# Mutating a nanobody against a NIPSNAP family protein

Target, a NIPSNAP family protein: MMYEVRIYRAKEGKFDKICNRFSDGTLRIFEKLNIEVTDFWIDKNKGVLVYVCKFDDIADQAKKWGLFSGDPEWKDLKMKSEENGPLLESIESFNMERAPFFNSK

Starting nanobody, numbered sequentially along its chain: QVQLQESGGGLVQPGGSLTLSCAASGYTEAIQNMGWFRQAPGKENEGVAAIDNVEDFETYADSVKGRFTISRDNAKDTVYLRMNSLKPEDTAIYYCASLKQLTLRPSSARYWGQGTQVTVSS

Co-folded model of the target and the binder:
């Protein structure tokens, strides 16, 4: 069992667009491909969104991201959303495990 | 486990172009992010470009922005670095690497290729 946090920083003026891309399509594509998102947060003042995905292991992670990156619905969604330029200044990601000192409810 | 093999290096005149390729083999399911790094004689290894496997998000060192383009072909397990407007200071051994995270820091590399020489000289 492993987790991955992904941190997206929007370009100036693009935060609403990146949020809408997730709500209008990306989260549904994740559900279609069985990519489980356990947590999703935003800081609209700084233009940052953070989400956490859950995978069985590294092989499961690599397989599911390969399916996502090659998905025709995703390719079309990304192309349309970025027709006036990229939405993101940066993406950071980390593979993680649950902290043994904290039990979430 | 994972093997990375670069190709496409060579001698080119200033202002010229080259495209480097990096073919991955072995247990390629462990590869998430890919990057290109370079080491010039007497200099530290530095990140040039990186691409994630989720959104194909590209990041570049400031010294190459607008001149270099990283891309990937997942069907061939291959990553490319298209280098345009080459300068003498781009002369280096170029390494491809798989990365633990999307960054230009060499310490993020998990697997390294053997390198390919690029020489920009008149």
């Amino acid at each position: 069992m492993m987790y991955e946090v992904r941190i997206y920083r929007a370009k100036e003026g693009k935060f609403d667009k990146i949020c809408n891309r997730f709500s209008d399509g990306t989260l549904r594509i994740f559900e279609k491909l069985n990519i489980e998102v356990t947590d999703f947060w935003i800081d609209k003042n700084k233009g940052v969104l953070v989400y956490v995905c859950k995978f069985d292991d590294i092989a499961d992670q690599a397989k599911k991201w390969g399916l996502f990156s090659g998905d025709p619905e995703w390719k079309d969604l990304k192309m349309k959303s970025e027709e006036n330029g990229p939405l993101l200044e940066s993406i950071e990601s980390f593979n993680m495990e649950r902290a043994p000192f904290f039990n979430s409810k | 486990q994972v093997q990375l093999q670069e190709s496409g290096g060579g001698l080119v005149q200033p202002g010229g172009s080259l495209t480097l390729s990096c073919a991955a083999s072995g247990y390629t399911e462990a590869i998430q992010n890919m990057g290109w790094f370079r080491q010039a004689p007497g200099k530290e290894n530095e990140g040039v470009a990186a691409i994630d496997n989720v959104e194909d998000f590209e990041t570049y060192a400031d010294s190459v922005k607008g001149r270099f383009t990283i891309s990937r072909d997942n069907a061939k397990d291959t990553v490319y670095l298209r280098m345009n407007s080459l300068k003498p200071e781009d002369t280096a051994i170029y390494y491809c690497a798989s990365l633990k995270q999307l960054t230009l820091r060499p310490s993020s590399a998990r697997y390294w290729g053997q390198g390919t020489q690029v020489t920009v000289s008149s």

All structures and binding changes described here were predicted by a computational model, not measured.

## 1. D52S/Q101L

Predicted binding was far weaker than for the starting design, which remained the baseline. In the binder, D52 of CDR2 had formed a salt bridge with target R6, and Q101 of CDR3 had rested against target F94. The variant could not be placed reliably. Serine cannot balance arginine's charge, a plausible cause, though Q101L may have contributed.

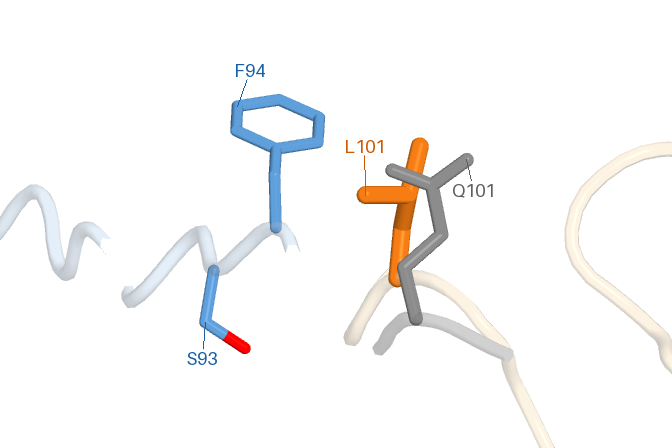
Q101L near target S93 and F94, with the old side chain gray, the new one orange and target residues blue. These views use one predicted model apiece and draw its polar contacts as dashes; the description keeps to bonds found in a majority of the models.

## 2. E55R/F57L

This variant was expected to be a far weaker binder. Binder E55 had paired with target R21, hydrogen-bonded to Y8 and lain against Y8 and W74, while binder F57 had covered target L88, S90 and I91. No dependable binding mode emerged, perhaps because the new arginine would face another positive charge.

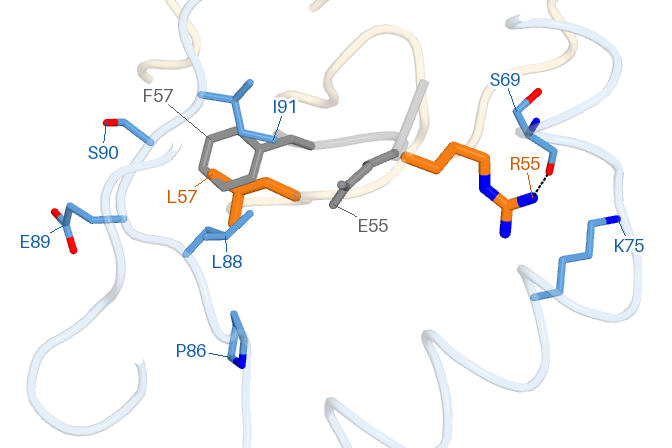
E55R/F57L with target P86, L88, S90 and I91.

## 3. E55I/F57I

By the score, this pair was far inferior, and its position on the target was uncertain. Isoleucine avoids charge repulsion but can make neither the salt bridge to target R21 nor the hydrogen bond to Y8. Its early branching may also have suited the surface under binder F57 poorly.

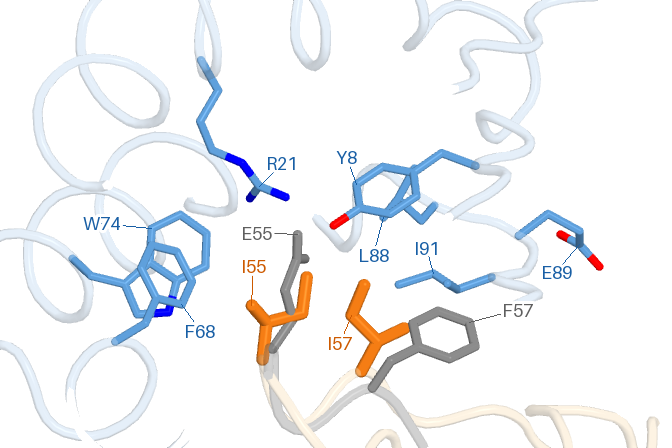
E55I/F57I with target Y8, R21, W74, L88 and I91.

## 4. V54A/D56K/F57W/L102A

These mutations made predicted binding far weaker. Binder V54 had nestled against target R6, W65 and F68, whereas binder D56 and L102 had only grazed target K78 and I91, respectively. Alanine might underfill the valine's site and tryptophan might crowd position 57, but with no trustworthy complex, both explanations were conjecture.

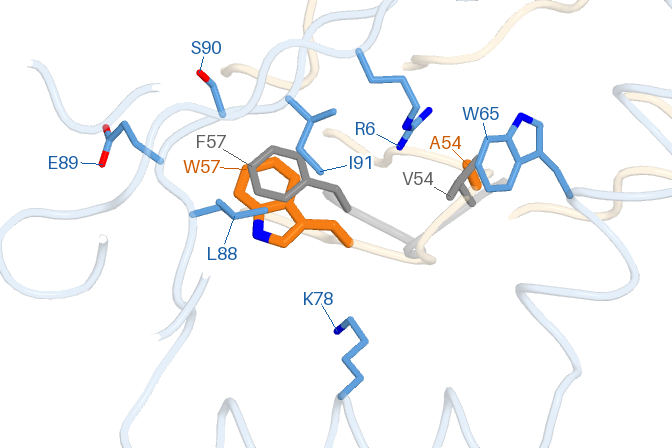
F57W and V54A with target R6, W65, L88 and I91.

## 5. A30P/V54Y/E55M/L102S

The result was far inferior by the score, leaving the starting design as the baseline. No reliable arrangement was found. Tyrosine may have been too bulky beside target W65 and F68, and methionine lacked the charge to pair with target R21. Binder A30 and L102 had offered little contact to lose.

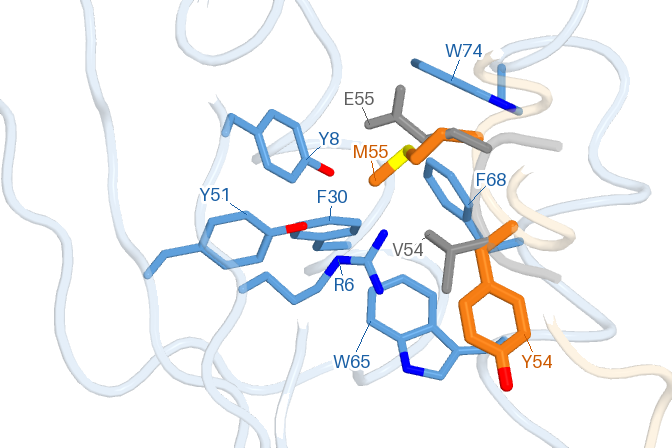
E55M and V54Y with target R6, Y8, W65, F68 and W74.

## 6. T28P/I31L/D52E/F57L

Predicted binding was stronger, and all four mutations entered the baseline. Binder E52, one methylene longer than aspartate, kept the salt bridge to target R6 and also reached I91. Binder L57 covered the same residues as phenylalanine had. In CDR1, L31 brushed the target helix around A62, while P28 made no lasting contact.

Elsewhere, binder E55 gained packing with target I91 but lost a backbone hydrogen bond to K78, and binder Q101 traded target F94 for a hydrogen bond to the S93 backbone. No single mutation could be credited, although leucine's acceptance here pointed to E55R as the likelier problem in variant 2.

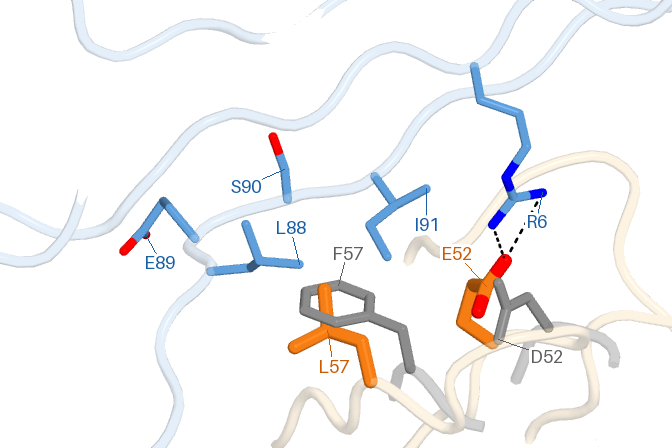
F57L and D52E with target R6, L88, S90 and I91.

## 7. E29S/N53K/E55R/D56E

Compared with the new baseline, this was expected to be a far weaker binder. Binder E29, N53 and D56 had made only glancing contacts, but E55 had engaged target Y8, R21, W74 and I91. Arginine at 55 again coincided with an unresolved binding mode, consistent with repulsion from target R21, and lysine near target R6 may have compounded it.

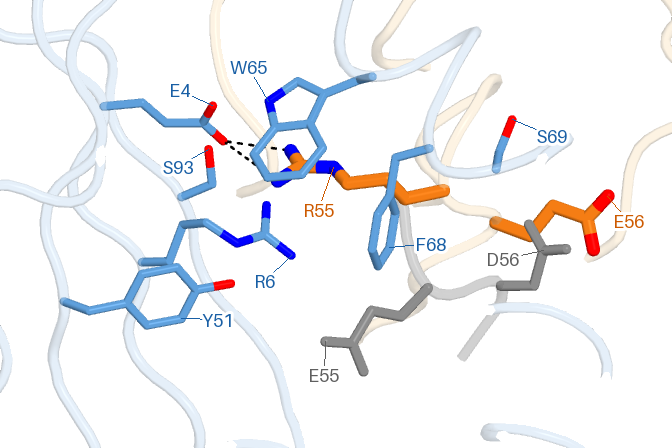
E55R and D56E with target E4, R6, W65 and F68.

## 8. A30Y/L57I

Predicted binding became far weaker. Binder Y30, like alanine, merely skimmed target A62. Binder I57 held target L88 and I91 but lost S90, and binder Q101 lost its hydrogen bond to target S93. Branching may matter at 57, though these modest changes did not fully explain so large a drop or exclude the tyrosine.

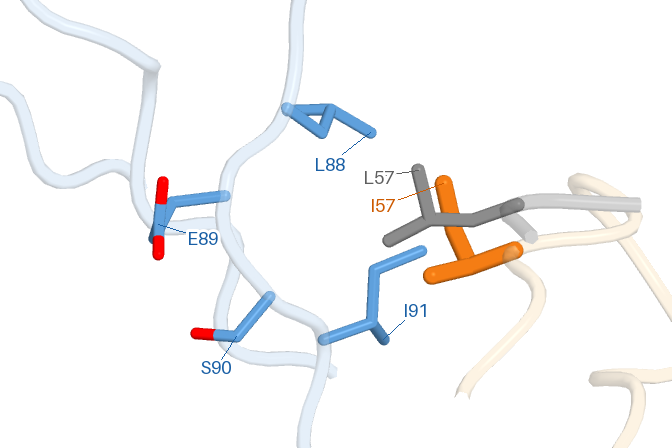
L57I with target L88, E89, S90 and I91.

## 9. A30P/N53A/D56G/T103S

This variant was about equal to the baseline by the score and was not kept. Binder P30 settled against target I58 and A62, while binder A53 and G56 stayed peripheral and S103 had no consistent partner. The added packing either mattered little or was offset by the other mutations.

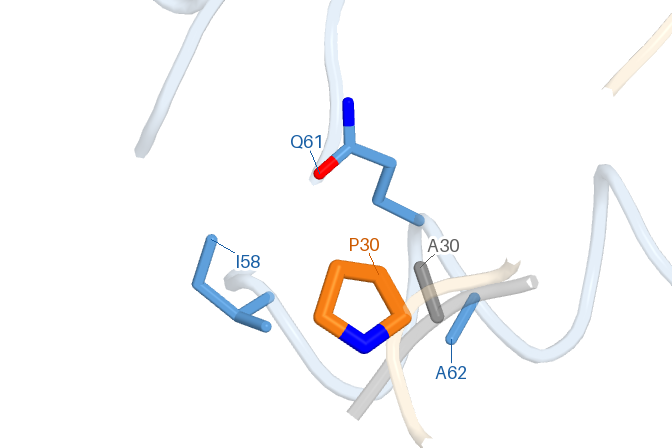
A30P with target I58, Q61 and A62.

## 10. D56G/S108E

The pair was superior by the score and joined the baseline. Binder G56 touched target K78 as lightly as aspartate had, and position 108 had no stable contact before or after, so contacts did not explain the gain. Glycine might have relaxed CDR2, but it had brought no net benefit in variant 9, and S108E was not tested alone.

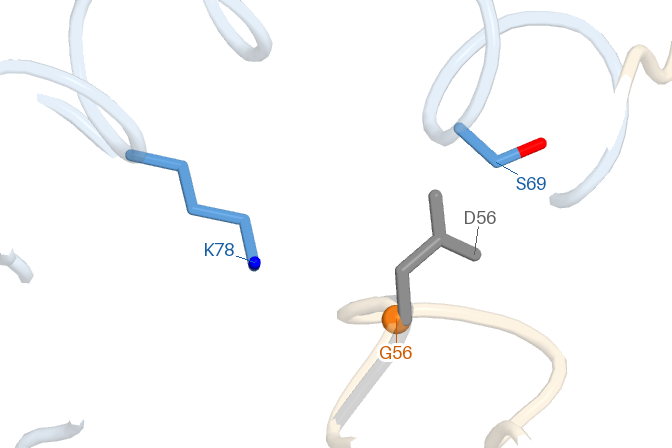
D56G with target S69 and K78.

## 11. Q101T

With this single mutation, predicted binding was weaker. Binder Q101 had hydrogen-bonded to the backbone of target S93, in a strand, whereas threonine made no persistent contact. Although also polar, it was probably too short to span the gap.

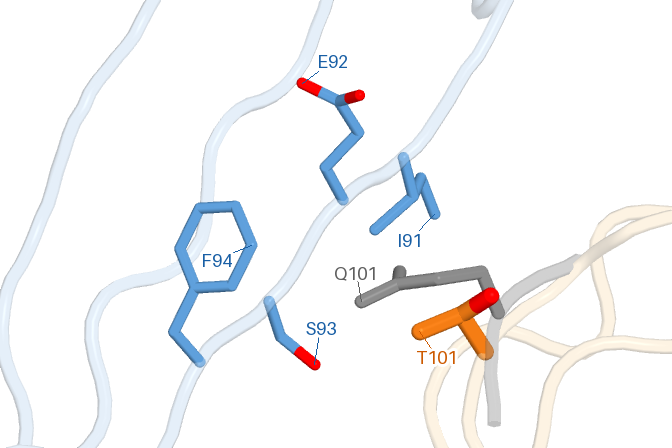
Q101T with target I91, E92, S93 and F94.

## 12. E29F

This variant was expected to be a stronger binder and became the baseline. Binder E29 had leaned on target I58, yet phenylalanine found no regular partner. Instead, binder P28 now packed against target A62, and binder L31 against target Q61 and A62. The benefit was probably indirect, through a repositioning of CDR1 on the helix.

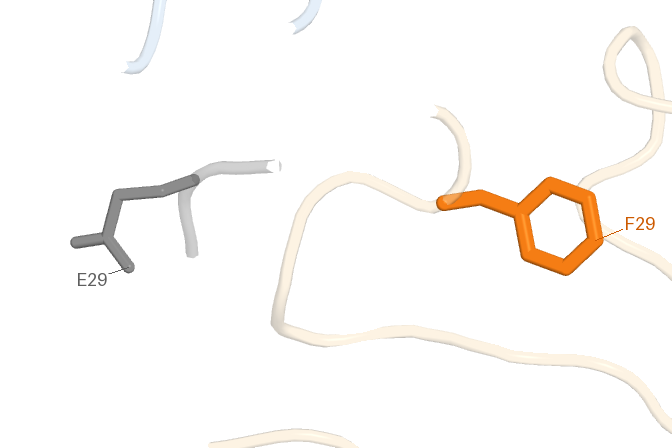
E29F, with the old binder laid onto the new pose and no target residue close enough to draw.

## 13. E52D/E55M/L57H/Q101N

The combination was inferior by the score. Binder M55 lay among target Y8, F22, F68, W74 and I91 but gave up the R21 salt bridge and Y8 hydrogen bond. Binder H57 exchanged target S90 for a hydrogen bond to the E89 backbone. Binder D52 preserved its position's contacts, and N101 kept the bond to target S93 while losing the baseline's packing with E92. Extra hydrophobic contact may not have repaid the lost polar pairing, though no mutation was isolated.

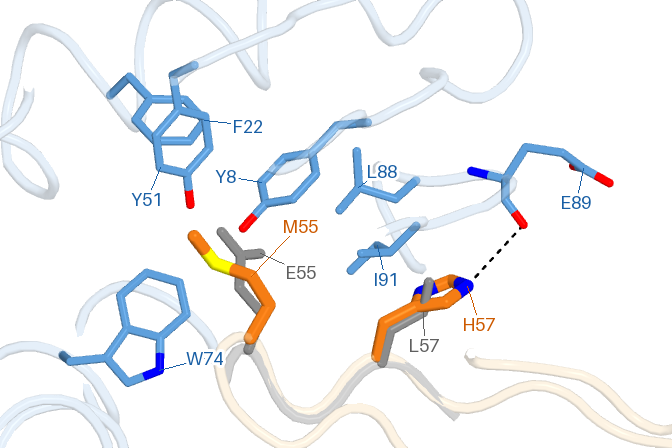
E55M and L57H with target Y8, F22, W74, E89 and I91.

## 14. N53A/L102V

Predicted binding was essentially unchanged, and the baseline stood. Both original side chains had met the target only faintly. Binder N74 lost its hydrogen bond to target S69, but binder V54 gained one through its backbone, and binder L31 reached target W65. These shifts may have cancelled out.

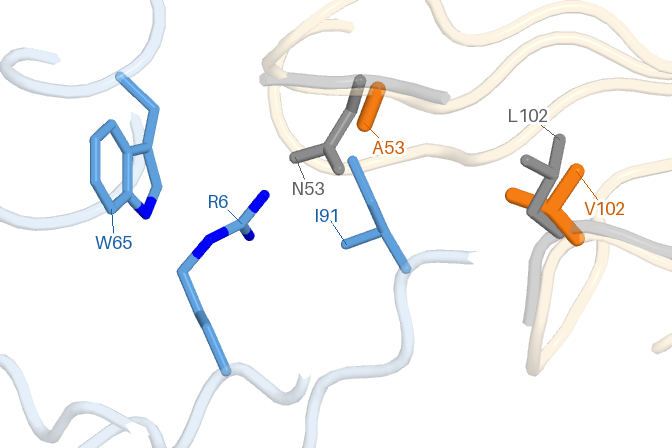
N53A/L102V with target R6, W65 and I91.

## 15. L57N

A weaker binder was expected from this mutation. Asparagine hydrogen-bonded to target K78 but abandoned L88, S90 and I91. Binder E52 and Q101 also lost packing with target I91 and E92, respectively, and binder E55 came near the like-charged target E82. Since leucine and asparagine are similar in size, nonpolar character seemed to matter here.

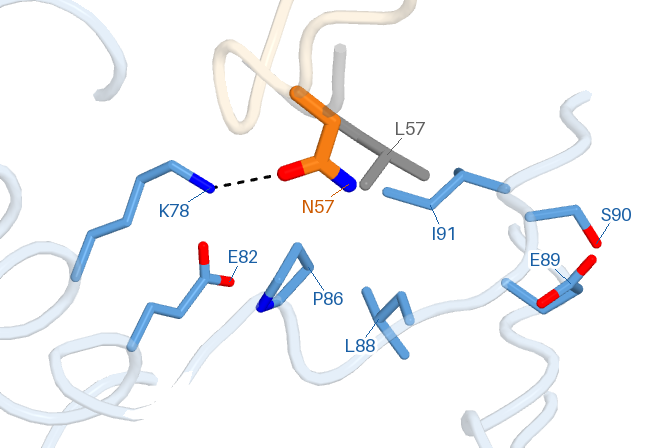
L57N with target K78, E82, L88, S90 and I91.

## 16. L31E/E52V

Predicted binding was far weaker, and neither mutation was kept. No convincing complex was obtained. Valine could not replace the salt bridge from binder E52 to target R6, and glutamate put a charge where binder L31 had met target Q61 and A62. Either could have been responsible, though variant 1 had fared similarly without an acid at 52.

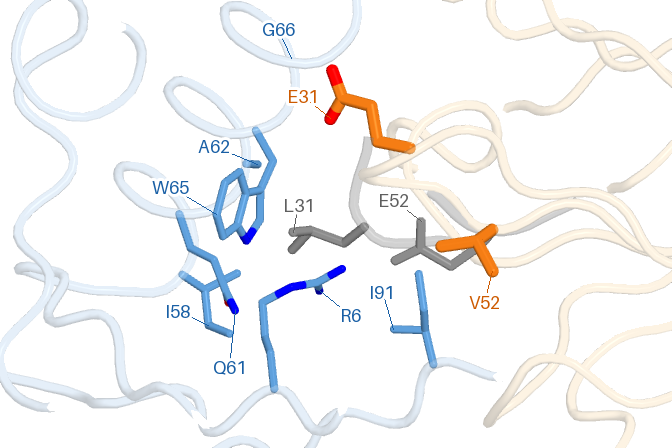
L31E/E52V, laid onto the earlier design's pose, with target R6, Q61, A62 and I91.

## What the target wants from a binder

The best design carried T28P/E29F/I31L/D52E/D56G/F57L/S108E. Its interface was modelled with confidence, and its predicted binding was far stronger than at the start.

Final sequence: QVQLQESGGGLVQPGGSLTLSCAASGYPFALQNMGWFRQAPGKENEGVAAIENVEGLETYADSVKGRFTISRDNAKDTVYLRMNSLKPEDTAIYYCASLKQLTLRPSEARYWGQGTQVTVSS

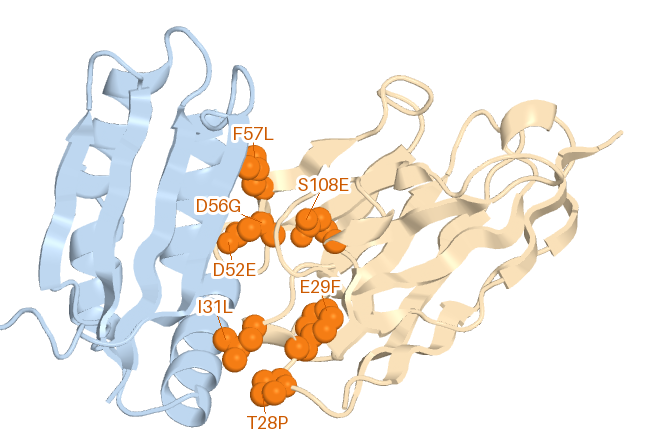
The final complex, with the target pale blue, the binder pale orange and side chains that differ from the start as orange spheres.

The predictions favored a CDR2 that combined two acids with compact hydrophobic side chains. Binder E52 paired with target R6, and binder E55 with target R21 and Y8. Binder V54 fitted against target W65 and F68, and binder L57 against target L88, S90 and I91. Around this core, they favored a polar side chain at binder position 101 long enough to reach the target S93 backbone, and a CDR1 that brought P28 and L31 against the helix at target A62, apparently helped by binder F29.

The clearest things to avoid, each tested alone, were asparagine at binder position 57 and threonine at 101. Evidence from combined mutations also argued against removing either acid, placing a positive charge at 55, resizing V54 or using isoleucine at 57.